Student: The target is the hydrocarbon binding protein from Lacticaseibacillus.

Target sequence: MANSYKDLLNLSATGPLFGQLMLRDLLLPDLLGQETESITYWAGRSLARRLPVVEDDLTELFARVGFGILTPATSKRHQRMYTLSGTTVETRIANFEAPDFRIEAGFLAQSLQQELGCVVEAHETVDRHKKTITLTAVIDEKTPQPKTESHISLAEL

Starting nanobody, numbered sequentially along the chain: EVQLVESGGGLVQPGGSLRLSCAASGFNFRYYIMSWVRQAPGKGLEWIGRIDITGDTAYNPSLKSLVTISRDNSKNTLYLQMNSLRAEDTATYYCARVLWFDDDDPEDQLLGMKYWGQGTTVTVSS

In silico complex, binder last:
Amino acid sequence: MANSYKDLLNLSATGPLFGQLMLRDLLLPDLLGQETESITYWAGRSLARRLPVVEDDLTELFARVGFGILTPATSKRHQRMYTLSGTTVETRIANFEAPDFRIEAGFLAQSLQQELGCVVEAHETVDRHKKTITLTAVIDEKTPQPKTESHISLAEL
Amino acid sequence: EVQLVESGGGLVQPGGSLRLSCAASGFNFRYYIMSWVRQAPGKGLEWIGRIDITGDTAYNPSLKSLVTISRDNSKNTLYLQMNSLRAEDTATYYCARVLWFDDDDPEDQLLGMKYWGQGTTVTVSS
Repeated sequence: MANSYKDLLNLSATGPLFGQLMLRDLLLPDLLGQETESITYWAGRSLARRLPVVEDDLTELFARVGFGILTPATSKRHQRMYTLSGTTVETRIANFEAPDFRIEAGFLAQSLQQELGCVVEAHETVDRHKKTITLTAVIDEKTPQPKTESHISLAEL
Repeated sequence: EVQLVESGGGLVQPGGSLRLSCAASGFNFRYYIMSWVRQAPGKGLEWIGRIDITGDTAYNPSLKSLVTISRDNSKNTLYLQMNSLRAEDTATYYCARVLWFDDDDPEDQLLGMKYWGQGTTVTVSS
């Protein structure tokens, strides 16, 4: 597992993927310390407030921002499940002991919350065998929250 | 504007085969799970199956041997191949984008769909 900046140089990843690994999996934990997971969840929620898309468009947005391939998994009305996969996700899981996916979880939670107008919280579960992440968003329809009235249209980009 | 336009319907004899198409526009088709649904005259909607962004499919167990769903992302087109058609397969066939689904509950398959086409009619008659 990569535990230092030197270890990162031994990866076959280059260019944008290498940069993402350095920033997300080495530098950011170094800066944030023991609070990394709580801070990155909140940062993911903050990012979603600045990038408001409807649930339908989350798969496309995750691909565009480089989080990975987000695919709906079998779900319930009040519990949305997604699989996060692809080369970025696989590389991060393969090379780090505890790669942080809290930004993605927070992003999912806030995106649903501001569209639906109720509390949504999310968490991630790593499957190291499949090298995928399950994102689970729990929707509490009984607890109101502000809705966003305008969403970014990805079709226009 | 999201648009889904089904085509390829028509009259076909029992035992025949038919391939339906769904032309998608107004969105980046490759990032979306797509589904086929049908409605026989005087009946409710029946889920046929879906195909995800990697090409993996799931089907209504009662139709699994008769249908094949495929997609061509370079043409923004979803396909439904139907074989060994019978009179009970007479219906209007719709494609739809899938928001969410529940593999354990066929009715929830329909509830999680958004943006429907206008439909194409298939009539199986001798």

Tutor: All the structures and binding effects we discuss are computed predictions rather than measurements.

Student: What do Y32F and D102Y do to the nanobody?

Tutor: Predicted affinity stays about level, so the starting design remains the parent. In CDR1, F32 lacks the tyrosine hydroxyl and trades hydrogen bonds to target D57 and E60 for packing against T59 and E60. In CDR3, Y102 gives up a salt bridge to target K76 but reaches R77. A few contacts elsewhere disappear too, and the new packing may offset these losses.

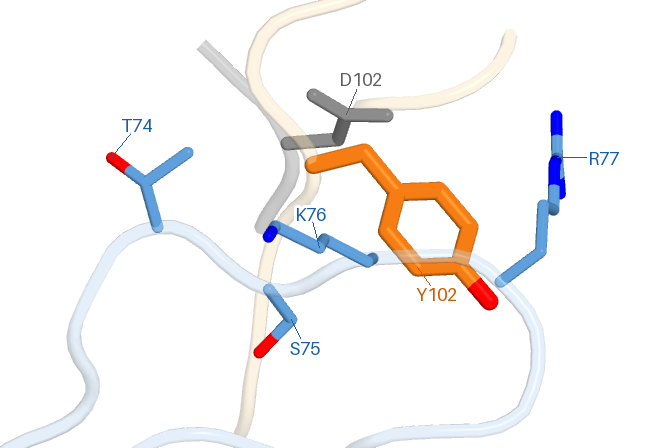
D102Y beside target T74, S75, K76 and R77, with the old side chain gray, the new one orange and target residues blue. In every panel, a dashed line is a polar contact in that particular model; the description keeps to bonds found in a majority of the models.

Student: How about Y31K with F101S?

Tutor: Predicted affinity falls sharply, and no reliable binding arrangement emerges. In the parent, Y31 of CDR1 rests against target helix residues T59, E60 and A63, while F101 of CDR3 covers target strand residues P72, A73 and T74. Neither flexible lysine nor small serine is likely to replace a broad ring, though their effects cannot be separated.

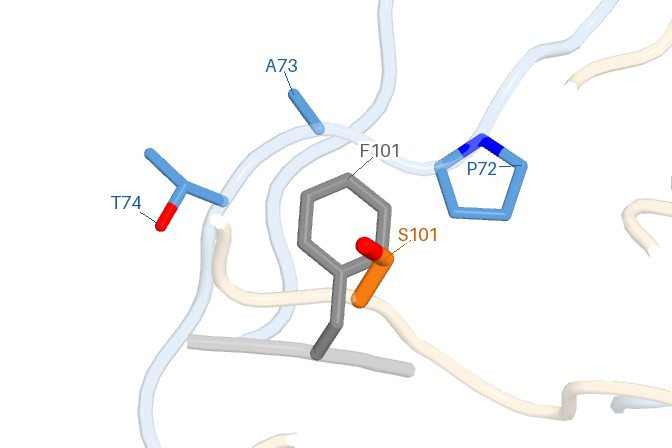
F101S overlaid on the parent's pose, near target P72, A73 and T74.

Student: And R97H with W100E, both in CDR3?

Tutor: There is a large fall in predicted affinity, with the binder's placement uncertain. The parent's R97 forms salt bridges with target D56 and D57, which a shorter, mostly neutral histidine would struggle to keep. Its W100 lies against target K76, R77 and R80. Glutamate complements their charge but offers much less packing surface.

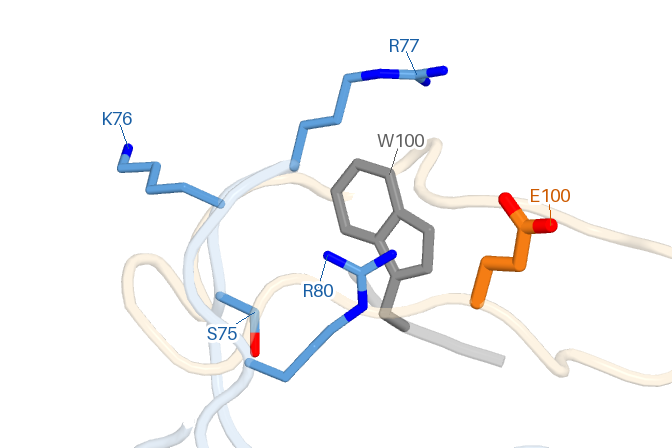
W100E overlaid on the parent's pose, near target S75, K76, R77 and R80.

Student: What happens with L99K and K114R?

Tutor: Predicted affinity rises, and this design becomes the parent. In CDR3, K99 keeps leucine's packing against target E55 and D56 while bringing positive charge near those acids. R114 still touches target D56, but its salt bridge goes to target E115 instead. Binder I53 loses contact with target I69. A better fit to this acidic patch may explain the gain, though neither substitution is tested alone.

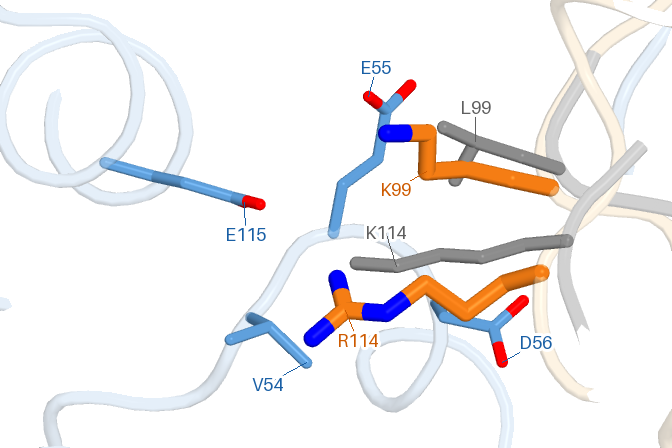
L99K and K114R beside target V54, E55, D56 and E115.

Student: What about Y32K and D102L?

Tutor: They lower predicted affinity greatly. K32 replaces tyrosine's hydrogen bond to target E60 with salt bridges to D57 and E60, but binder R97 loses its own bridge to D57. L102 stays against target S75 and K76 without aspartate's salt bridge. One possibility is that the new lysine competes with R97 for the same acid.

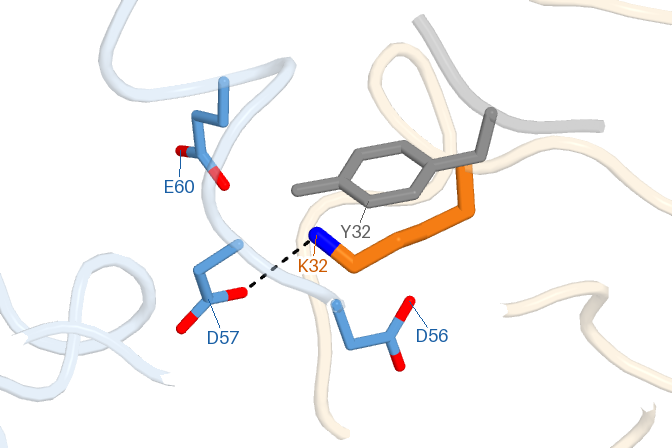
Y32K beside target D56, D57 and E60.

Student: How does Y31N with F101L fare?

Tutor: Predicted affinity drops steeply, and the complex is too uncertain to assign new contacts. The binder loses the rings that lie on target T59 and A63 and along P72 to T74. Leucine is still hydrophobic, so either that is insufficient at 101, or asparagine is costly at 31, or both.

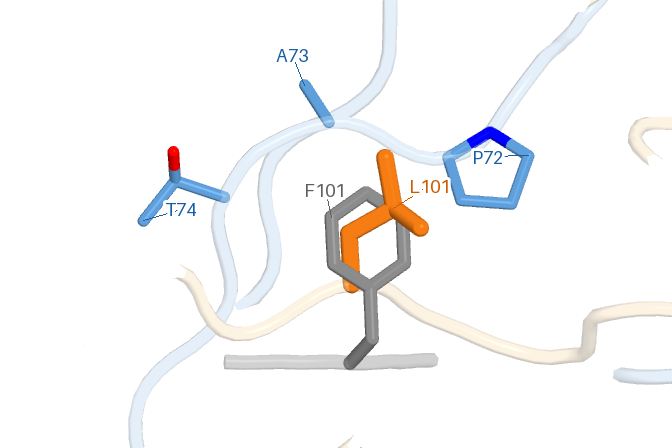
F101L beside target P72, A73 and T74.

Student: Suppose the binder carries R97E and Y115R?

Tutor: Predicted affinity falls a long way. E97 has no stable contact where arginine bridges target D56 and D57. Nearby in CDR3, R115 gains a salt bridge to target D57, whereas tyrosine only grazes D56. That apparently cannot make up for losing two bridges and putting negative charge near an acidic patch.

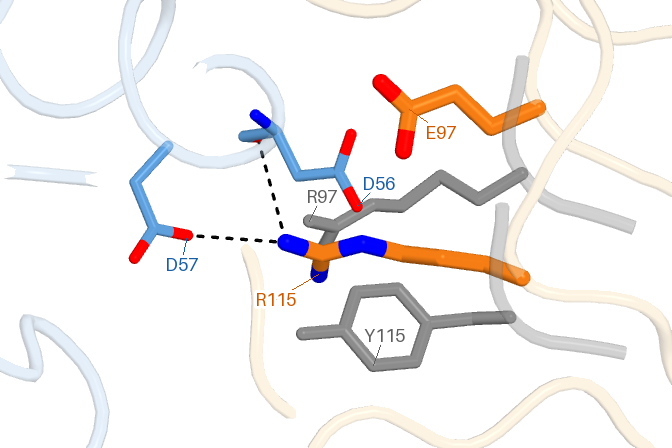
R97E and Y115R beside target D56 and D57.

Student: What comes of Y32K with F101Y?

Tutor: A large fall in predicted affinity, without a dependable pose. The design removes the tyrosine that hydrogen bonds to target E60 and adds a hydroxyl to the ring on target P72 to T74. Both designs containing Y32K fare badly, which casts suspicion on that lysine without isolating it.

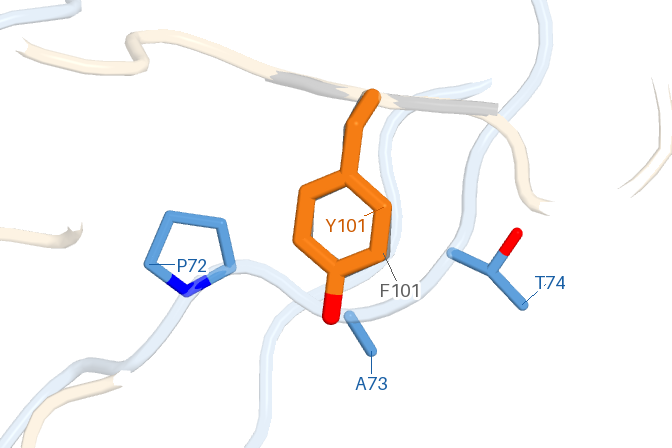
F101Y overlaid on the parent's pose, near target P72, A73 and T74.

Student: And W100Q with Y115N?

Tutor: Again predicted affinity falls sharply, and the binder cannot be placed with confidence. In the parent, W100 lies against target R77 and R80, while Y115 hardly meets target D56. Losing tryptophan's broad surface therefore seems the likelier cause, although Y115 could also support the loop.

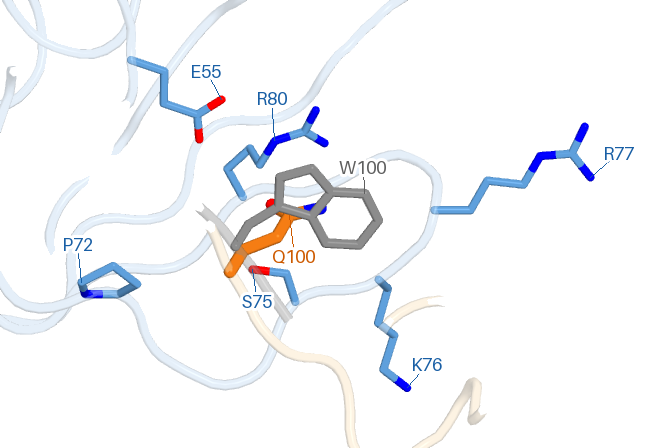
W100Q beside target E55, P72, S75, K76, R77 and R80.

Student: What do F27M and D102L give?

Tutor: A rise in predicted affinity, so both join L99K and K114R in the parent. In CDR1, position 27 swaps a glancing contact with target E60 for one with A155. L102 keeps the packing against target S75 and K76 but loses the salt bridge, and a few neighbouring contacts go too. The contacts do not explain the gain. Still, leucine is tolerated here, which further implicates Y32K in their earlier pairing.

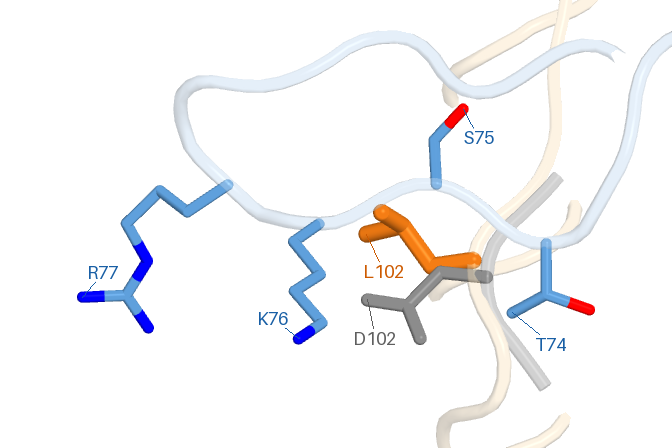
D102L beside target T74, S75, K76 and R77.

Student: How about G26I in CDR1 and D52A in CDR2?

Tutor: Predicted affinity falls heavily, leaving no trustworthy model of the complex. The parent's G26 only brushes target A155, and its D52 has no persistent partner on the target, so direct contacts explain little. The substitutions may disturb loop shape, since glycine allows backbone angles that isoleucine disfavors.

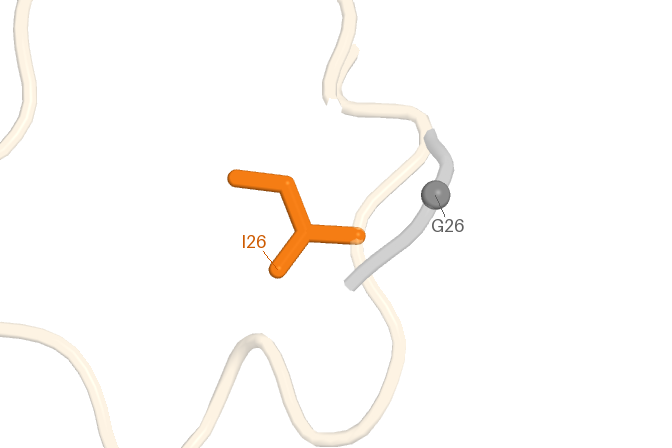
G26I overlaid on the parent's pose, with no target residue close enough to draw.

Student: What about Y31V with L102I?

Tutor: That pair sends predicted affinity far down, and the pose is unresolved. Valine probably cannot span target T59, E60 and A63 as tyrosine does. Isoleucine is a milder change beside target S75 and K76, though its branching could matter. Every design so far that removes the binder's ring at 31 suffers badly.

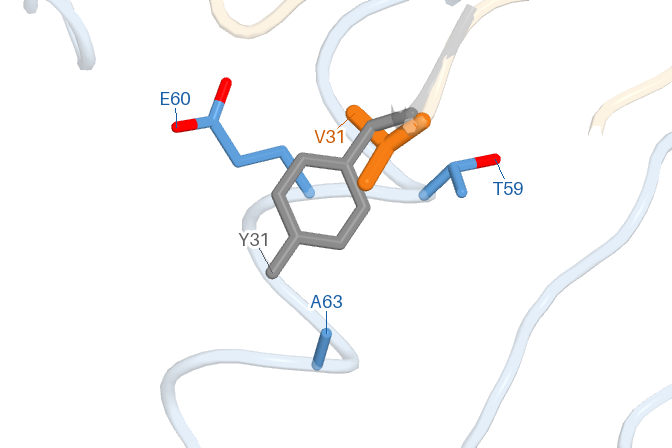
Y31V overlaid on the parent's pose, near target T59, E60 and A63.

Student: And Y32H with R114K?

Tutor: Predicted affinity falls by a wide margin. H32 hydrogen bonds to the backbone of target D56, replacing tyrosine's bonds to D57 and E60. K114 only skims target V54 and D56, whereas arginine in this parent packs against both and forms salt bridges with target D56 and E115. Reach and hydrogen bonding geometry seem to matter beyond simply keeping a ring or a charge.

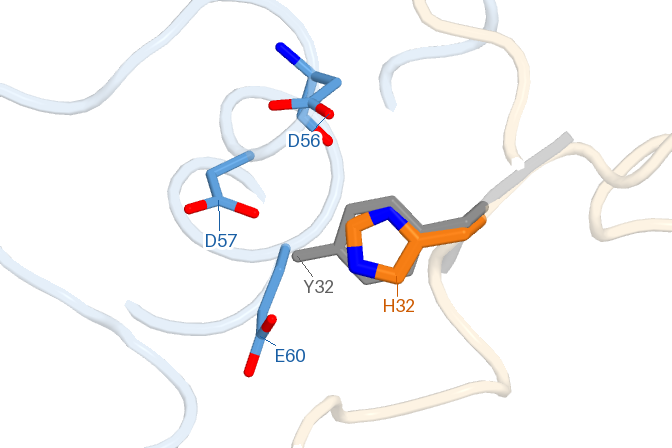
Y32H beside target D56, D57 and E60.

Student: What is the effect of K99Q with F101Y?

Tutor: Predicted affinity falls. Q99 keeps lysine's contact with target D56, adds E55 and hydrogen bonds to T59 and Y82. Y101 retains phenylalanine's contacts, while binder R114 loses touch with target V54. These contacts do not readily explain the decline. Removing positive charge near the acids, or taking the new hydroxyl away from water, may cost more than the added bonds return.

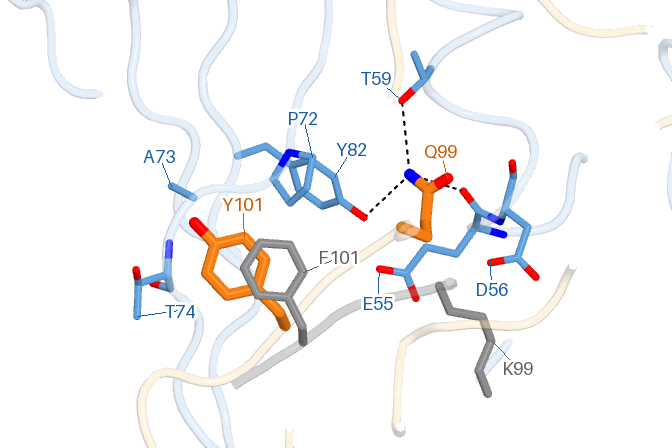
K99Q and F101Y beside target E55, D56, T59, P72, A73, T74 and Y82.

Student: How do P106E and L111P fare?

Tutor: Predicted affinity rises, and both are carried into the parent. Neither CDR3 position makes lasting contact with the target before or after, but the pose shifts. Binder W100 leaves target R80 and gains D56 and P72, while binder Y32 adds packing against target E60. Binder K99 and F101 lose target D56 and A73, respectively. Proline restricts the backbone, so removing one and adding another plausibly reshapes the loop and reseats the tryptophan.

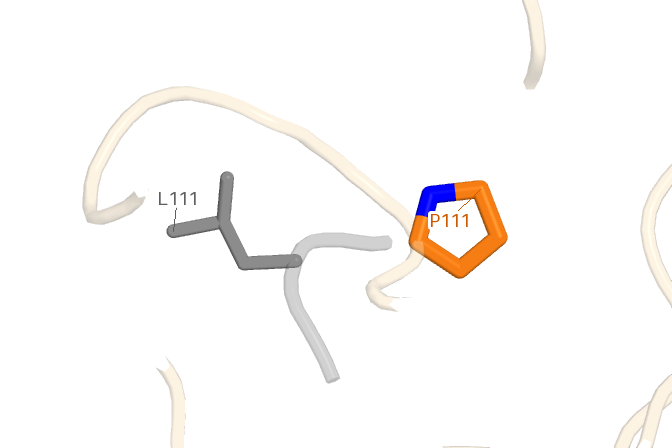
L111P with the old binder overlaid on the new pose, and no target residue close enough to draw.

Student: What happens with R97K and W100N?

Tutor: Predicted affinity falls steeply, and no convincing pose remains. The parent's W100 now nestles among target E55, D56, L70, P72 and Y82, a site asparagine is probably too small to fill. Lysine keeps the charge at 97 but may not bridge target D56 and D57 as arginine's forked end does. Either loss could dominate.

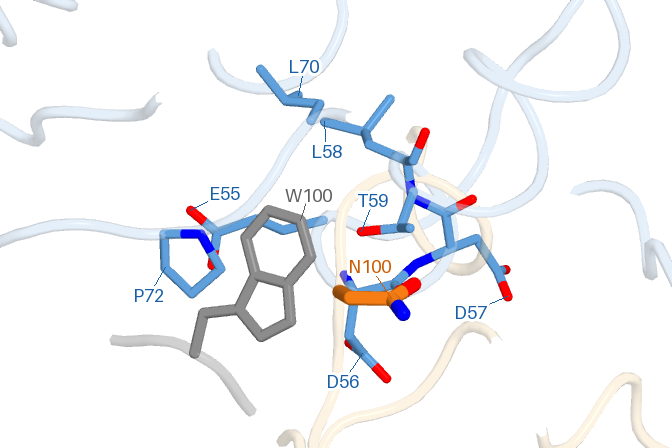
W100N overlaid on the parent's pose, near target E55 to T59, L70 and P72.

Student: And Y31F with F101Y?

Tutor: This design lowers predicted affinity. F31 keeps tyrosine's contacts with target T59, E60 and A63. Y101 gains packing against target A73 and a backbone hydrogen bond to S75, but loses phenylalanine's packing against S75, R80 and Y82. Binder D103 also loses its salt bridge to target R80, and binder Y32 its packing against target E60. The hydroxyl at 101 is the likelier cause, since every design carrying it falls, though always alongside another substitution.

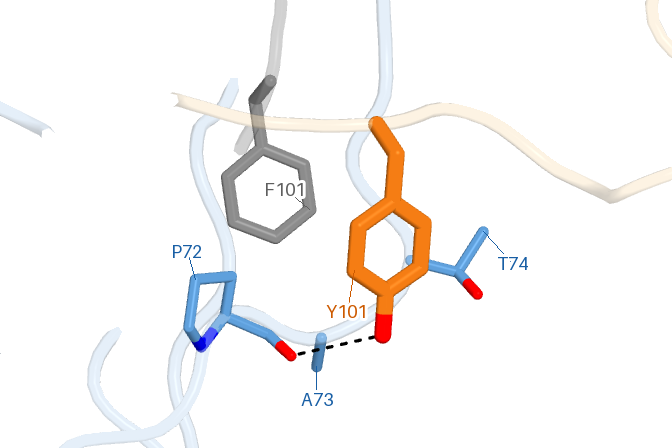
F101Y near target P72, A73 and T74, with the old binder overlaid on the new pose.

Student: Which design comes out best overall?

Tutor: The one carrying F27M, L99K, D102L, P106E, L111P and K114R. Its predicted affinity is far above that of the start, and its interface is modelled with confidence.

Its sequence is: EVQLVESGGGLVQPGGSLRLSCAASGMNFRYYIMSWVRQAPGKGLEWIGRIDITGDTAYNPSLKSLVTISRDNSKNTLYLQMNSLRAEDTATYYCARVKWFLDDDEEDQLPGMRYWGQGTTVTVSS

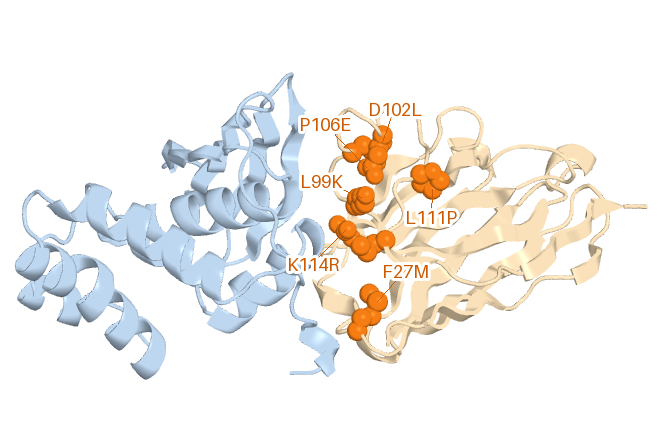
The whole final complex, with the target pale blue, the binder pale orange and side chains that differ from the start as orange spheres.

Student: So what does this target want from a binder?

Tutor: The predictions favor arginines facing its acidic patch: binder R97 pairs with target D56 and D57, and binder R114 with target D56 and E115. They also favor aromatic side chains. In CDR1, Y31 covers target T59, E60 and A63, and Y32 hydrogen bonds to target D57 and E60, although a design with phenylalanine at 32 holds level. In CDR3, W100 sits between the target's acidic helix and its strands, while F101 lies on the strands around target P72 and Y82.

Around this core, the favored design has lysine at 99, methionine at 27, leucine at 102 and a proline at 111 rather than 106, which suggests that loop shape matters even away from the interface. Because the substitutions come in pairs, individual preferences remain inferences. The predictions argue against removing the rings at binder positions 31, 100 and 101, replacing either key arginine, putting lysine or histidine at 32, or adding a hydroxyl at 101. They also suggest judging a new salt bridge or hydrogen bond by what it displaces.